# Antibody Fv designs against an SH3 domain-containing protein

Target, an SH3 domain-containing protein from Chloroflexota: MHYRVVADHVRSHDNTICFERGESIRVEQPDARYPGWWWCTDRRGRSGRVHESYFEEEDYRFVAREDYDARELTVCAGEVVEALDVRGDWALCRNSARETGWVPLAKLAPVASC

Starting Fv, with heavy and light chains each numbered sequentially: VH: QVQLQESGPGLVKPSETLSLTCTVSGGLSKSPLIAYGWIRQPPGKGLEWIGSIRYKGRTDYNPSLKSRVTISVDTSKNQFSLKMNSMTAADTAVYYCARAYVMDPSDFSDVQSYIFNYWGQGTLVTVSS VL: QSALTQPPSVSGAPGQRVAISCTGSSANIGAGNKVHWYQQLPRTAPKLLIYGNNIRASGVPDRFSGSQSGTSASLVITGLQPEDEADYFCQSFDRSLSAEVFGTGTKVTVL

In silico complex, binder last:
């Protein structure tokens, strides 16, 4: 699905959480702004937002269900991006330079045929 | 906009079983970070955790009550339930159902703990004397 | 008898600061277990105020704050308002009881 960026987004955090399927994740708190997203910490101590669909409970621990990188994509209004996945109010996007990262859906509008 | 509503009898005879149901508007969450629990409050007194249940059915009970408590979930009805056997006058209380975050209680733990973010209105259960 | 002890009551005038202590042990707060706080207005269900020691729940004013040190925690209300008159309960997991434990409760009276 292609989207047009309707408002600038600047990456809000660097060195953010990143994990592989099967890794243990510490869940710290729900995100105050985005329902279904949680601030989590990986085994290396990096923090970031993770959508609850990325992990499951196993033996009283939270474990990654799939690979994940919390990196946000910096984009400018007017750009067209491809949404690779959508979780809650964020989309995992790819720009024309094939860089990937998360962008809030509120900053995106579907490319309409008119 | 999660809403919880307790239902069940307000009066129970001594030695009988209490049965309460909580209906969750919008449905039970399948999230591993969400649980459902029962907490009670004797009139004029503090809060006591009874137990909690996950969508998949795993339960944690207060060990002081575990021998006579069963919590269950009915995913087809968006409900979870409390049964408590052998009721006595000491069990007279307001019973609350609640939805909780499931989180580690500390930086590392072999247990999980519950933070009750949404509560039902509560239902008074009186055990007749 | 309770694993988490609170003063039975505290009072303050509008605009003042009040603090509510929650005294635990090495089995709960002293083990590093986080503290959560609930407000219970008269004849209503409890409402989550603070969780994870110091994180305000959604919609909770910033005049409410929480802290933890050693085996104890504290809830502070600054700029006390008449609507803050309620009972307040702390909560933490207790490893020796293997249970969630609520504090004994504190009634806040606004003078």

All structures and binding effects here are computed rather than measured.

## Design 1: heavy L33D and M103L

Predicted binding to the target under heavy L33D and M103L is impaired. The first change adds a charge to CDR-H1, and the second puts a branched side chain in CDR-H3. Neither this design nor the start has a reliable placement on the target, so contacts cannot explain the loss.

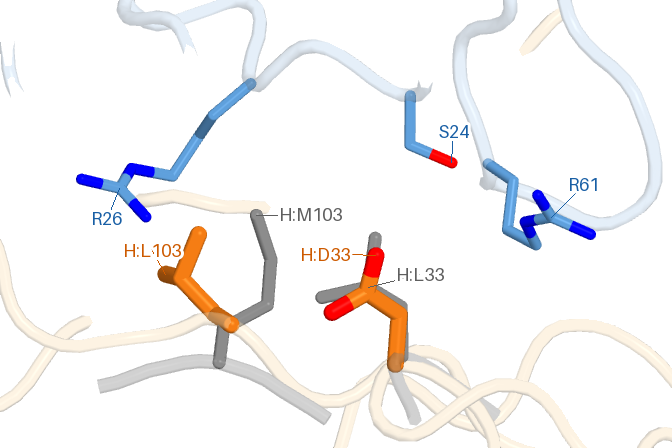
Heavy L33D and M103L near target S24, R26 and R61, with the old binder laid onto the new pose, old side chains gray, new ones orange and target residues blue. Here and below, any dashes link polar atoms that lie close in one sampled model; only those that persist from model to model count as bonds in the text.

## Design 2: heavy R54Y and Y101Q

The modelled outcome of heavy R54Y and Y101Q is a loss of binding. CDR-H2 trades a positive charge for a ring, while CDR-H3 trades a ring for an amide. The pose remains uncertain, and the start is still the running best.

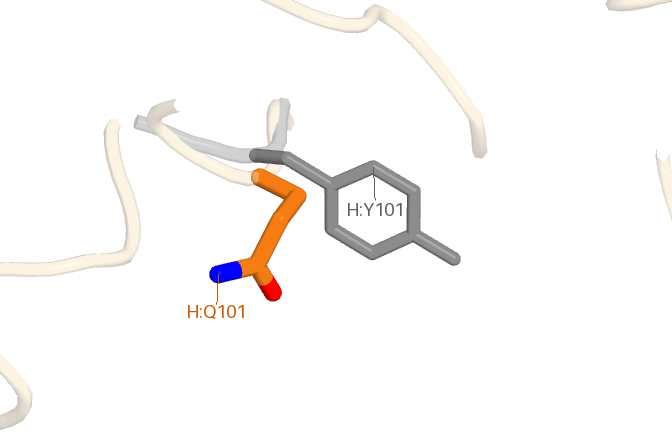
Heavy Y101Q, with the old binder laid onto the new pose and no target residue close enough to draw.

## Design 3: heavy L33Y and Y101K

The predicted interface for heavy L33Y and Y101K is likely worse than that of the running best. CDR-H1 gains a hydroxyl-bearing ring, and CDR-H3 exchanges one for a flexible cation. There are no dependable contacts to interpret.

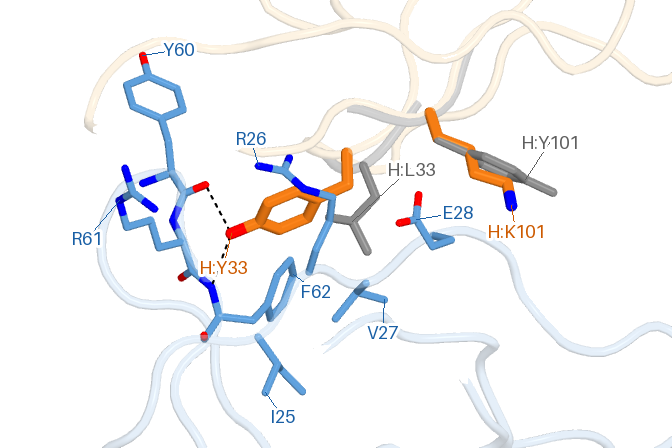
Heavy L33Y and Y101K, overlaid in the new pose near target R26, V27, Y60 and F62.

## Design 4: heavy S31D, P32R and Y101I, light Y51K

With heavy S31D, P32R and Y101I plus light Y51K, the prediction is weaker binding than the running best. Two charges enter CDR-H1, and tyrosines leave CDR-H3 and the light framework. The complex is too uncertain to show which change matters.

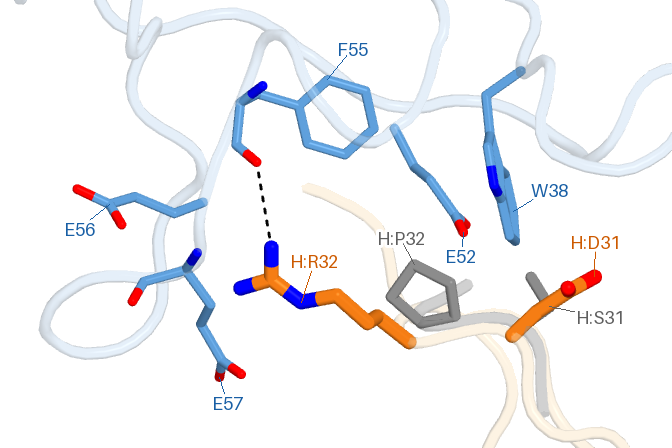
Heavy P32R and S31D, overlaid in the new pose near target W38, E52, F55, E56 and E57.

## Design 5: heavy Y101K and F108Y

The computed consequence of heavy Y101K and F108Y, both in CDR-H3, is a loss in complex formation. Again there is no trustworthy pose. Every design so far that removes the ring at heavy 101 has lost ground, which hints at its value, although other changes always come along.

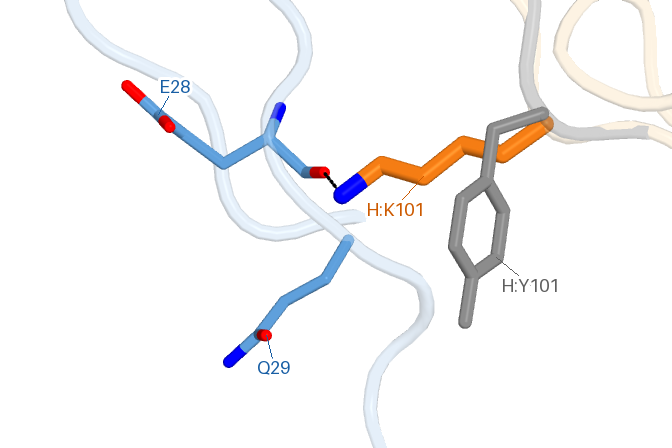
Heavy Y101K, overlaid in the new pose near target E28 and Q29.

## Design 6: heavy M103L, light Y51E

Under heavy M103L and light Y51E, binding is predicted to be impaired. The CDR-H3 change keeps a hydrophobic side chain, whereas the framework change replaces a ring with an acid. With the placement unresolved, so is the cause, and the start remains the running best.

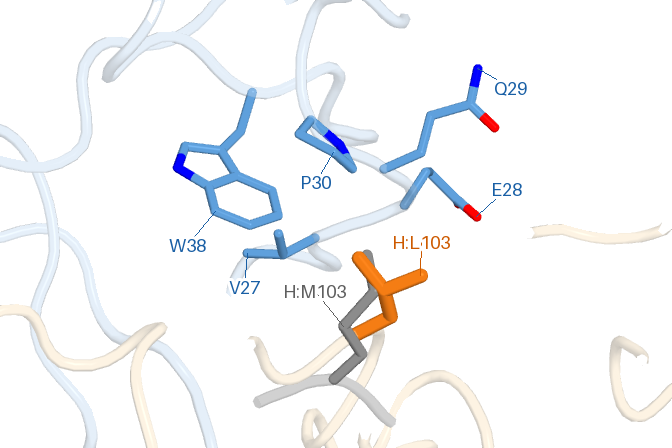
Heavy M103L beside target V27, E28, Q29, P30 and W38.

## Design 7: heavy L33F and V111N

The predicted outcome of heavy L33F and V111N is a gain in binding, and a well-defined pose appears. Heavy F33 in CDR-H1 nestles against target V27, W38, E52, F55 and F62, while heavy N111 in CDR-H3 only grazes target Y60.

A flat, nonpolar ring plausibly suits this largely aromatic patch better than leucine does. The contacts point to heavy F33, though neither change is tested alone. Both enter the running best.

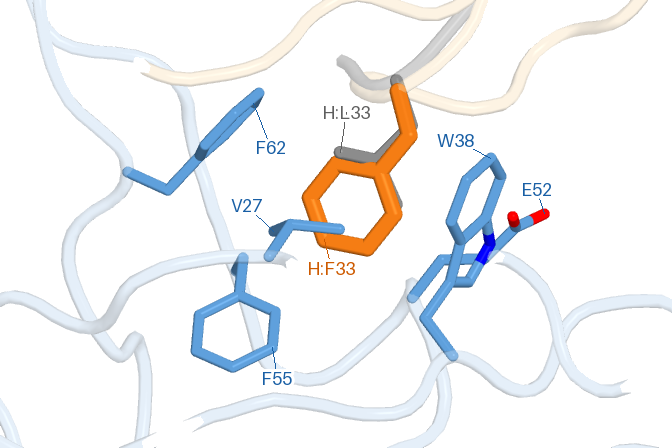
Heavy L33F among target V27, W38, E52, F55 and F62.

## Design 8: heavy F33Y and R54K

The modelled interface for heavy F33Y and R54K is likely far worse than that of the running best, and the pose becomes uncertain. Tyrosine may force a hydroxyl into the nonpolar patch around target V27, W38 and F55. Lysine keeps the charge of heavy R54 but may not reproduce its packing and salt bridge with target E57.

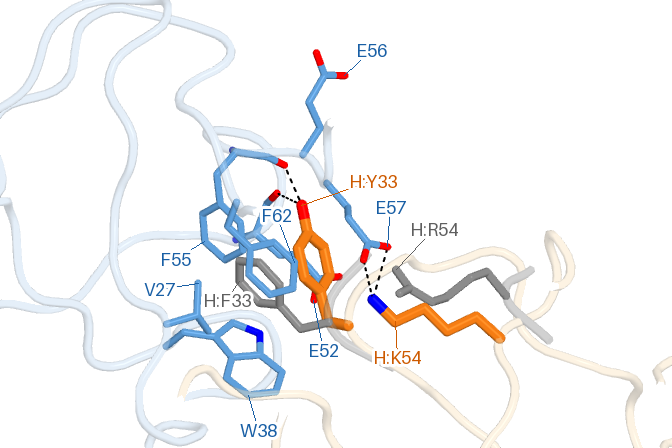
Heavy F33Y and R54K near target V27, W38, F55, E57 and F62.

## Design 9: heavy S106L and D110E

For heavy S106L and D110E, the prediction is weakened binding relative to the running best. Beforehand, these CDR-H3 residues only brush target R26 and Y60, respectively, and afterwards no reliable pose remains. Larger side chains might disturb the loop, but such faint contacts explain little.

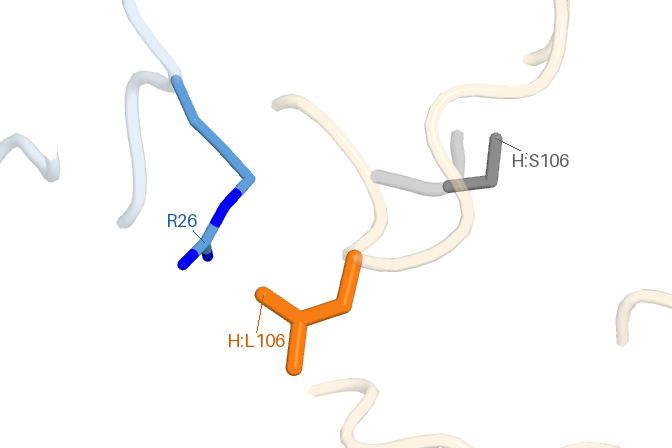
Heavy S106L beside target R26.

## Design 10: heavy V102I and Q112F

The expected consequence of heavy V102I and Q112F for complex formation is a gain. In CDR-H3, heavy I102 rests on target F62 as valine did. Heavy F112 keeps the glutamine's contacts with target Y60 and F62 and also reaches E57, so more nonpolar surface against the two target rings may be the benefit.

Elsewhere, heavy D110 gains a salt bridge with target R61, while heavy R54 and M103 lose their packing against target E57 and E28, respectively. Both changes carry forward.

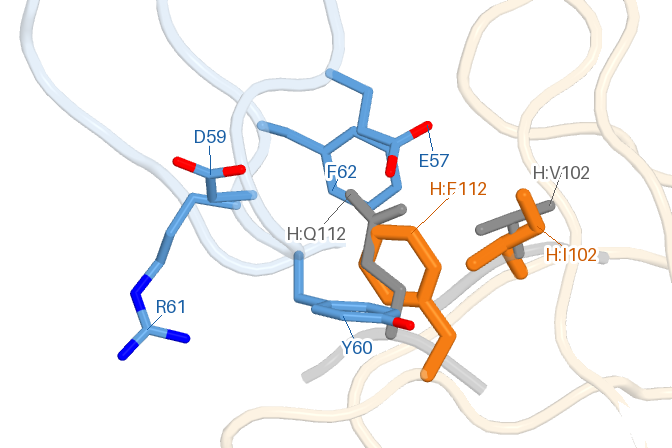
Heavy Q112F and V102I near target E57, Y60, R61 and F62.

## Design 11: heavy P32N, F33W, R54Y and D107Y

Modelled binding under heavy P32N, F33W, R54Y and D107Y is severely impaired, with no dependable pose. In the running best, heavy P32 and F33 share target E52, F55 and F62, where asparagine may be too polar and tryptophan too large. The tyrosines also remove the charges that pair heavy R54 with target E57 and heavy D107 with target R26. Any of these could contribute.

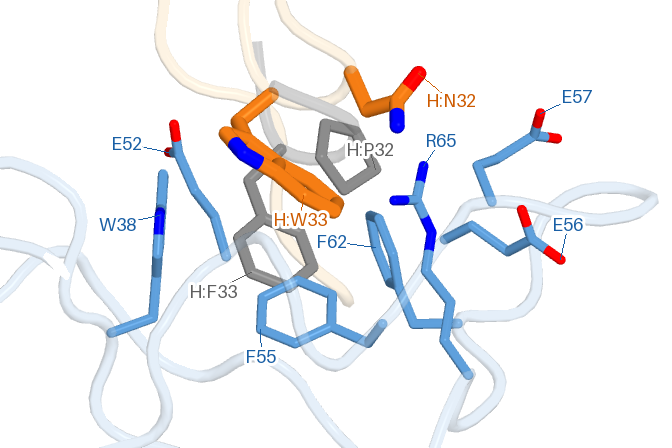
Heavy F33W and P32N near target W38, E52, F55 and F62.

## Design 12: heavy D104N and D110S

The computed outcome of heavy D104N and D110S is a gain in binding. Heavy D104 only skims target R26 and Y60, whereas the asparagine hydrogen-bonds to the backbone of target Y60. Heavy S110 gives up the aspartate's salt bridge with target R61 and lightly touches target Y60.

Unlike aspartate, asparagine can donate a side-chain hydrogen bond, and removing two CDR-H3 acids may also suit this glutamate-rich surface. Both changes join the running best.

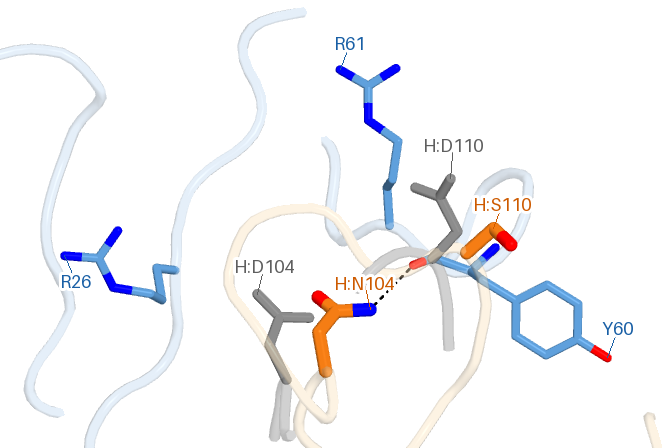
Heavy D104N and D110S near target R26, Y60 and R61.

## Design 13: heavy S31T and D107A

The predicted interface for heavy S31T and D107A is likely much worse than that of the running best. Heavy S31 lies against target E52 and hydrogen-bonds to it, but threonine holds no stable contact. Heavy A107 touches target T41 in place of the aspartate's salt bridge with target R26.

Heavy P32, F33 and I34 also lose target F62, V27 and W38, respectively, while heavy M103 and N104 gain contacts along target R26 to E28. This suggests that the binder shifts at the expense of CDR-H1.

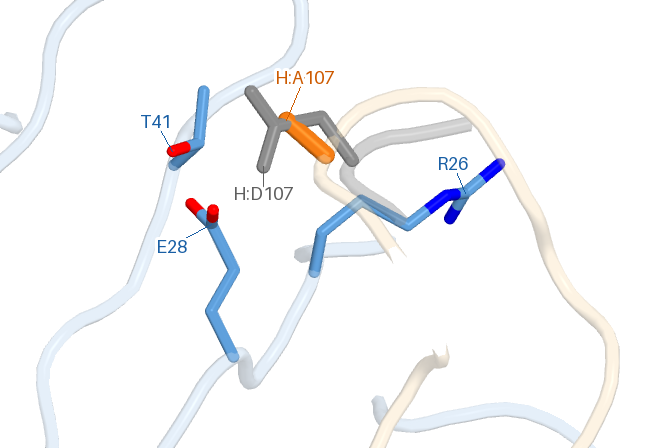
Heavy D107A, overlaid in the new pose near target R26, E28 and T41.

## Design 14: heavy P32Y and R54V

With heavy P32Y and R54V, the prediction is greatly weakened binding relative to the running best. Heavy Y32 lies against target E56 and E57 instead of the proline's partners E52, F55 and F62, perhaps because the ring does not fit there. Heavy V54 loses the salt bridge to target E57 and finds no lasting partner. New contacts from heavy R58, M103 and N104 apparently do not compensate.

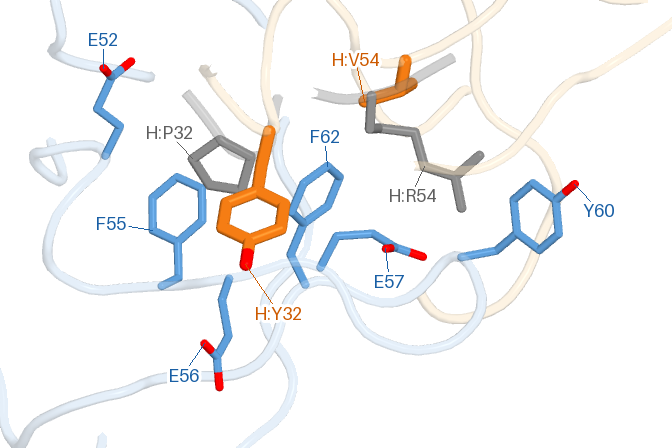
Heavy P32Y and R54V near target E52, F55, E56, E57 and F62.

## Design 15: heavy Y101W and F112L

The modelled consequence of heavy Y101W and F112L for complex formation is a large loss. Heavy W101 meets target P30 and W38 as tyrosine does, but heavy L112 keeps only target Y60, losing E57 and F62. The hydrogen bond from heavy N104 to target Y60 and the salt bridge from heavy D107 to target R26 also disappear. Reduced coverage by leucine is a plausible cause, though the bulkier tryptophan may contribute.

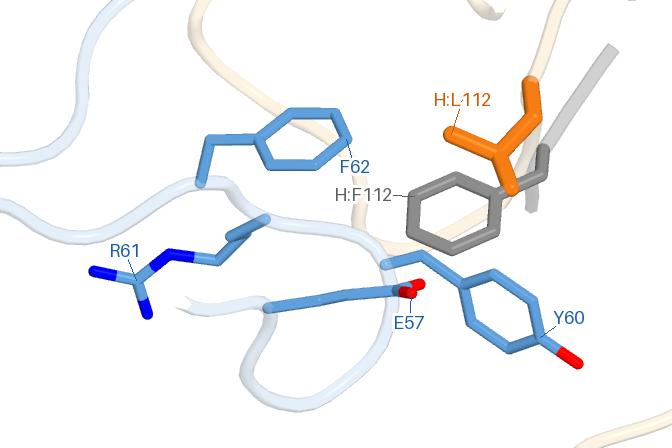
Heavy F112L beside target E57, Y60, R61 and F62.

## Design 16: heavy F112S, light Y51W

Computed binding under heavy F112S and light Y51W is strongly impaired, and the placement becomes unreliable. Serine is probably too small and polar to replace the ring spanning target E57, Y60 and F62. Light Y51 sits against target Q29, where tryptophan may fit poorly. Design 12 remains the running best.

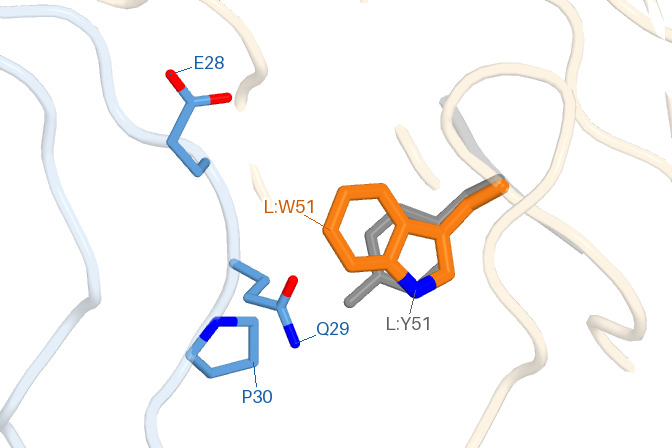
Light Y51W near target E28, Q29 and P30, with the variant laid onto the earlier design's pose.

## Design 17: heavy P32V, Y55R and S109G, light S98G

The predicted outcome of heavy P32V, Y55R and S109G with light S98G is a gain in binding. Heavy V32 keeps target F55 and F62 and exchanges E52 for E56 and E57. In CDR-H2, where tyrosine had no stable partner, heavy R55 lies against target E56 and forms a salt bridge with it, despite the like charge of target R65 nearby.

Heavy G109 newly grazes target Y60, and light 98 in CDR-L3 makes no lasting contact before or after. Heavy R54 and M103 regain their packing against target E57 and E28. The compact valine and new charge pair are plausible contributors, but no change is isolated. All four are kept.

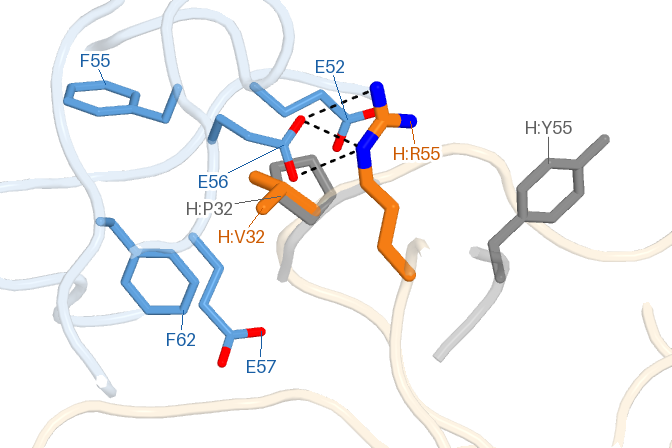
Heavy P32V and Y55R near target E52, F55, E56, E57 and F62.

## The resulting design

Design 17 is the overall best, with a confidently modelled interface and far better predicted binding than the start. It carries heavy P32V, L33F, Y55R, V102I, D104N, S109G, D110S, V111N and Q112F, plus light S98G.

Final sequence: VH: QVQLQESGPGLVKPSETLSLTCTVSGGLSKSVFIAYGWIRQPPGKGLEWIGSIRRKGRTDYNPSLKSRVTISVDTSKNQFSLKMNSMTAADTAVYYCARAYIMNPSDFGSNFSYIFNYWGQGTLVTVSS VL: QSALTQPPSVSGAPGQRVAISCTGSSANIGAGNKVHWYQQLPRTAPKLLIYGNNIRASGVPDRFSGSQSGTSASLVITGLQPEDEADYFCQSFDRSLGAEVFGTGTKVTVL

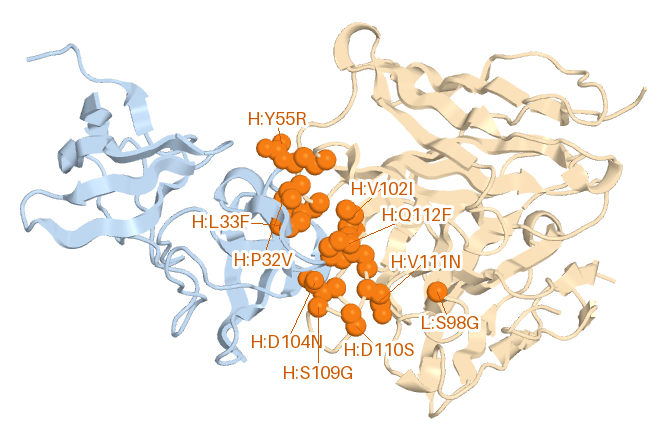
The whole final complex, with the target pale blue, the binder pale orange and side chains that differ from the start as orange spheres.

## What this target wants from a binder

The predictions favor nonpolar coverage of target W38, F55, Y60 and F62, centred on phenylalanines at heavy 33 and 112. Compact aliphatic residues at heavy 32, 34 and 102 surround them, and heavy Y101 covers target P30 and W38. Along the edge, heavy M103, N104 and F108 meet target I25, R26 and E28, while light Y51 and I55 meet target Q29.

For the target's acids, the predictions favor serine at heavy 31 to hydrogen-bond with E52, and arginines at heavy 54, 55 and 58 to pair with E56 and E57. Neutral polar residues at heavy 104 and 110 fare better together than two aspartates.

Because changes always come in groups, what to avoid is an inference. The predictions disfavor tyrosine, tryptophan or aspartate at heavy 33, smaller side chains at heavy 112, and bulky or polar ones at heavy 32. They also argue for caution in replacing heavy S31, R54, Y101 or D107, or light Y51.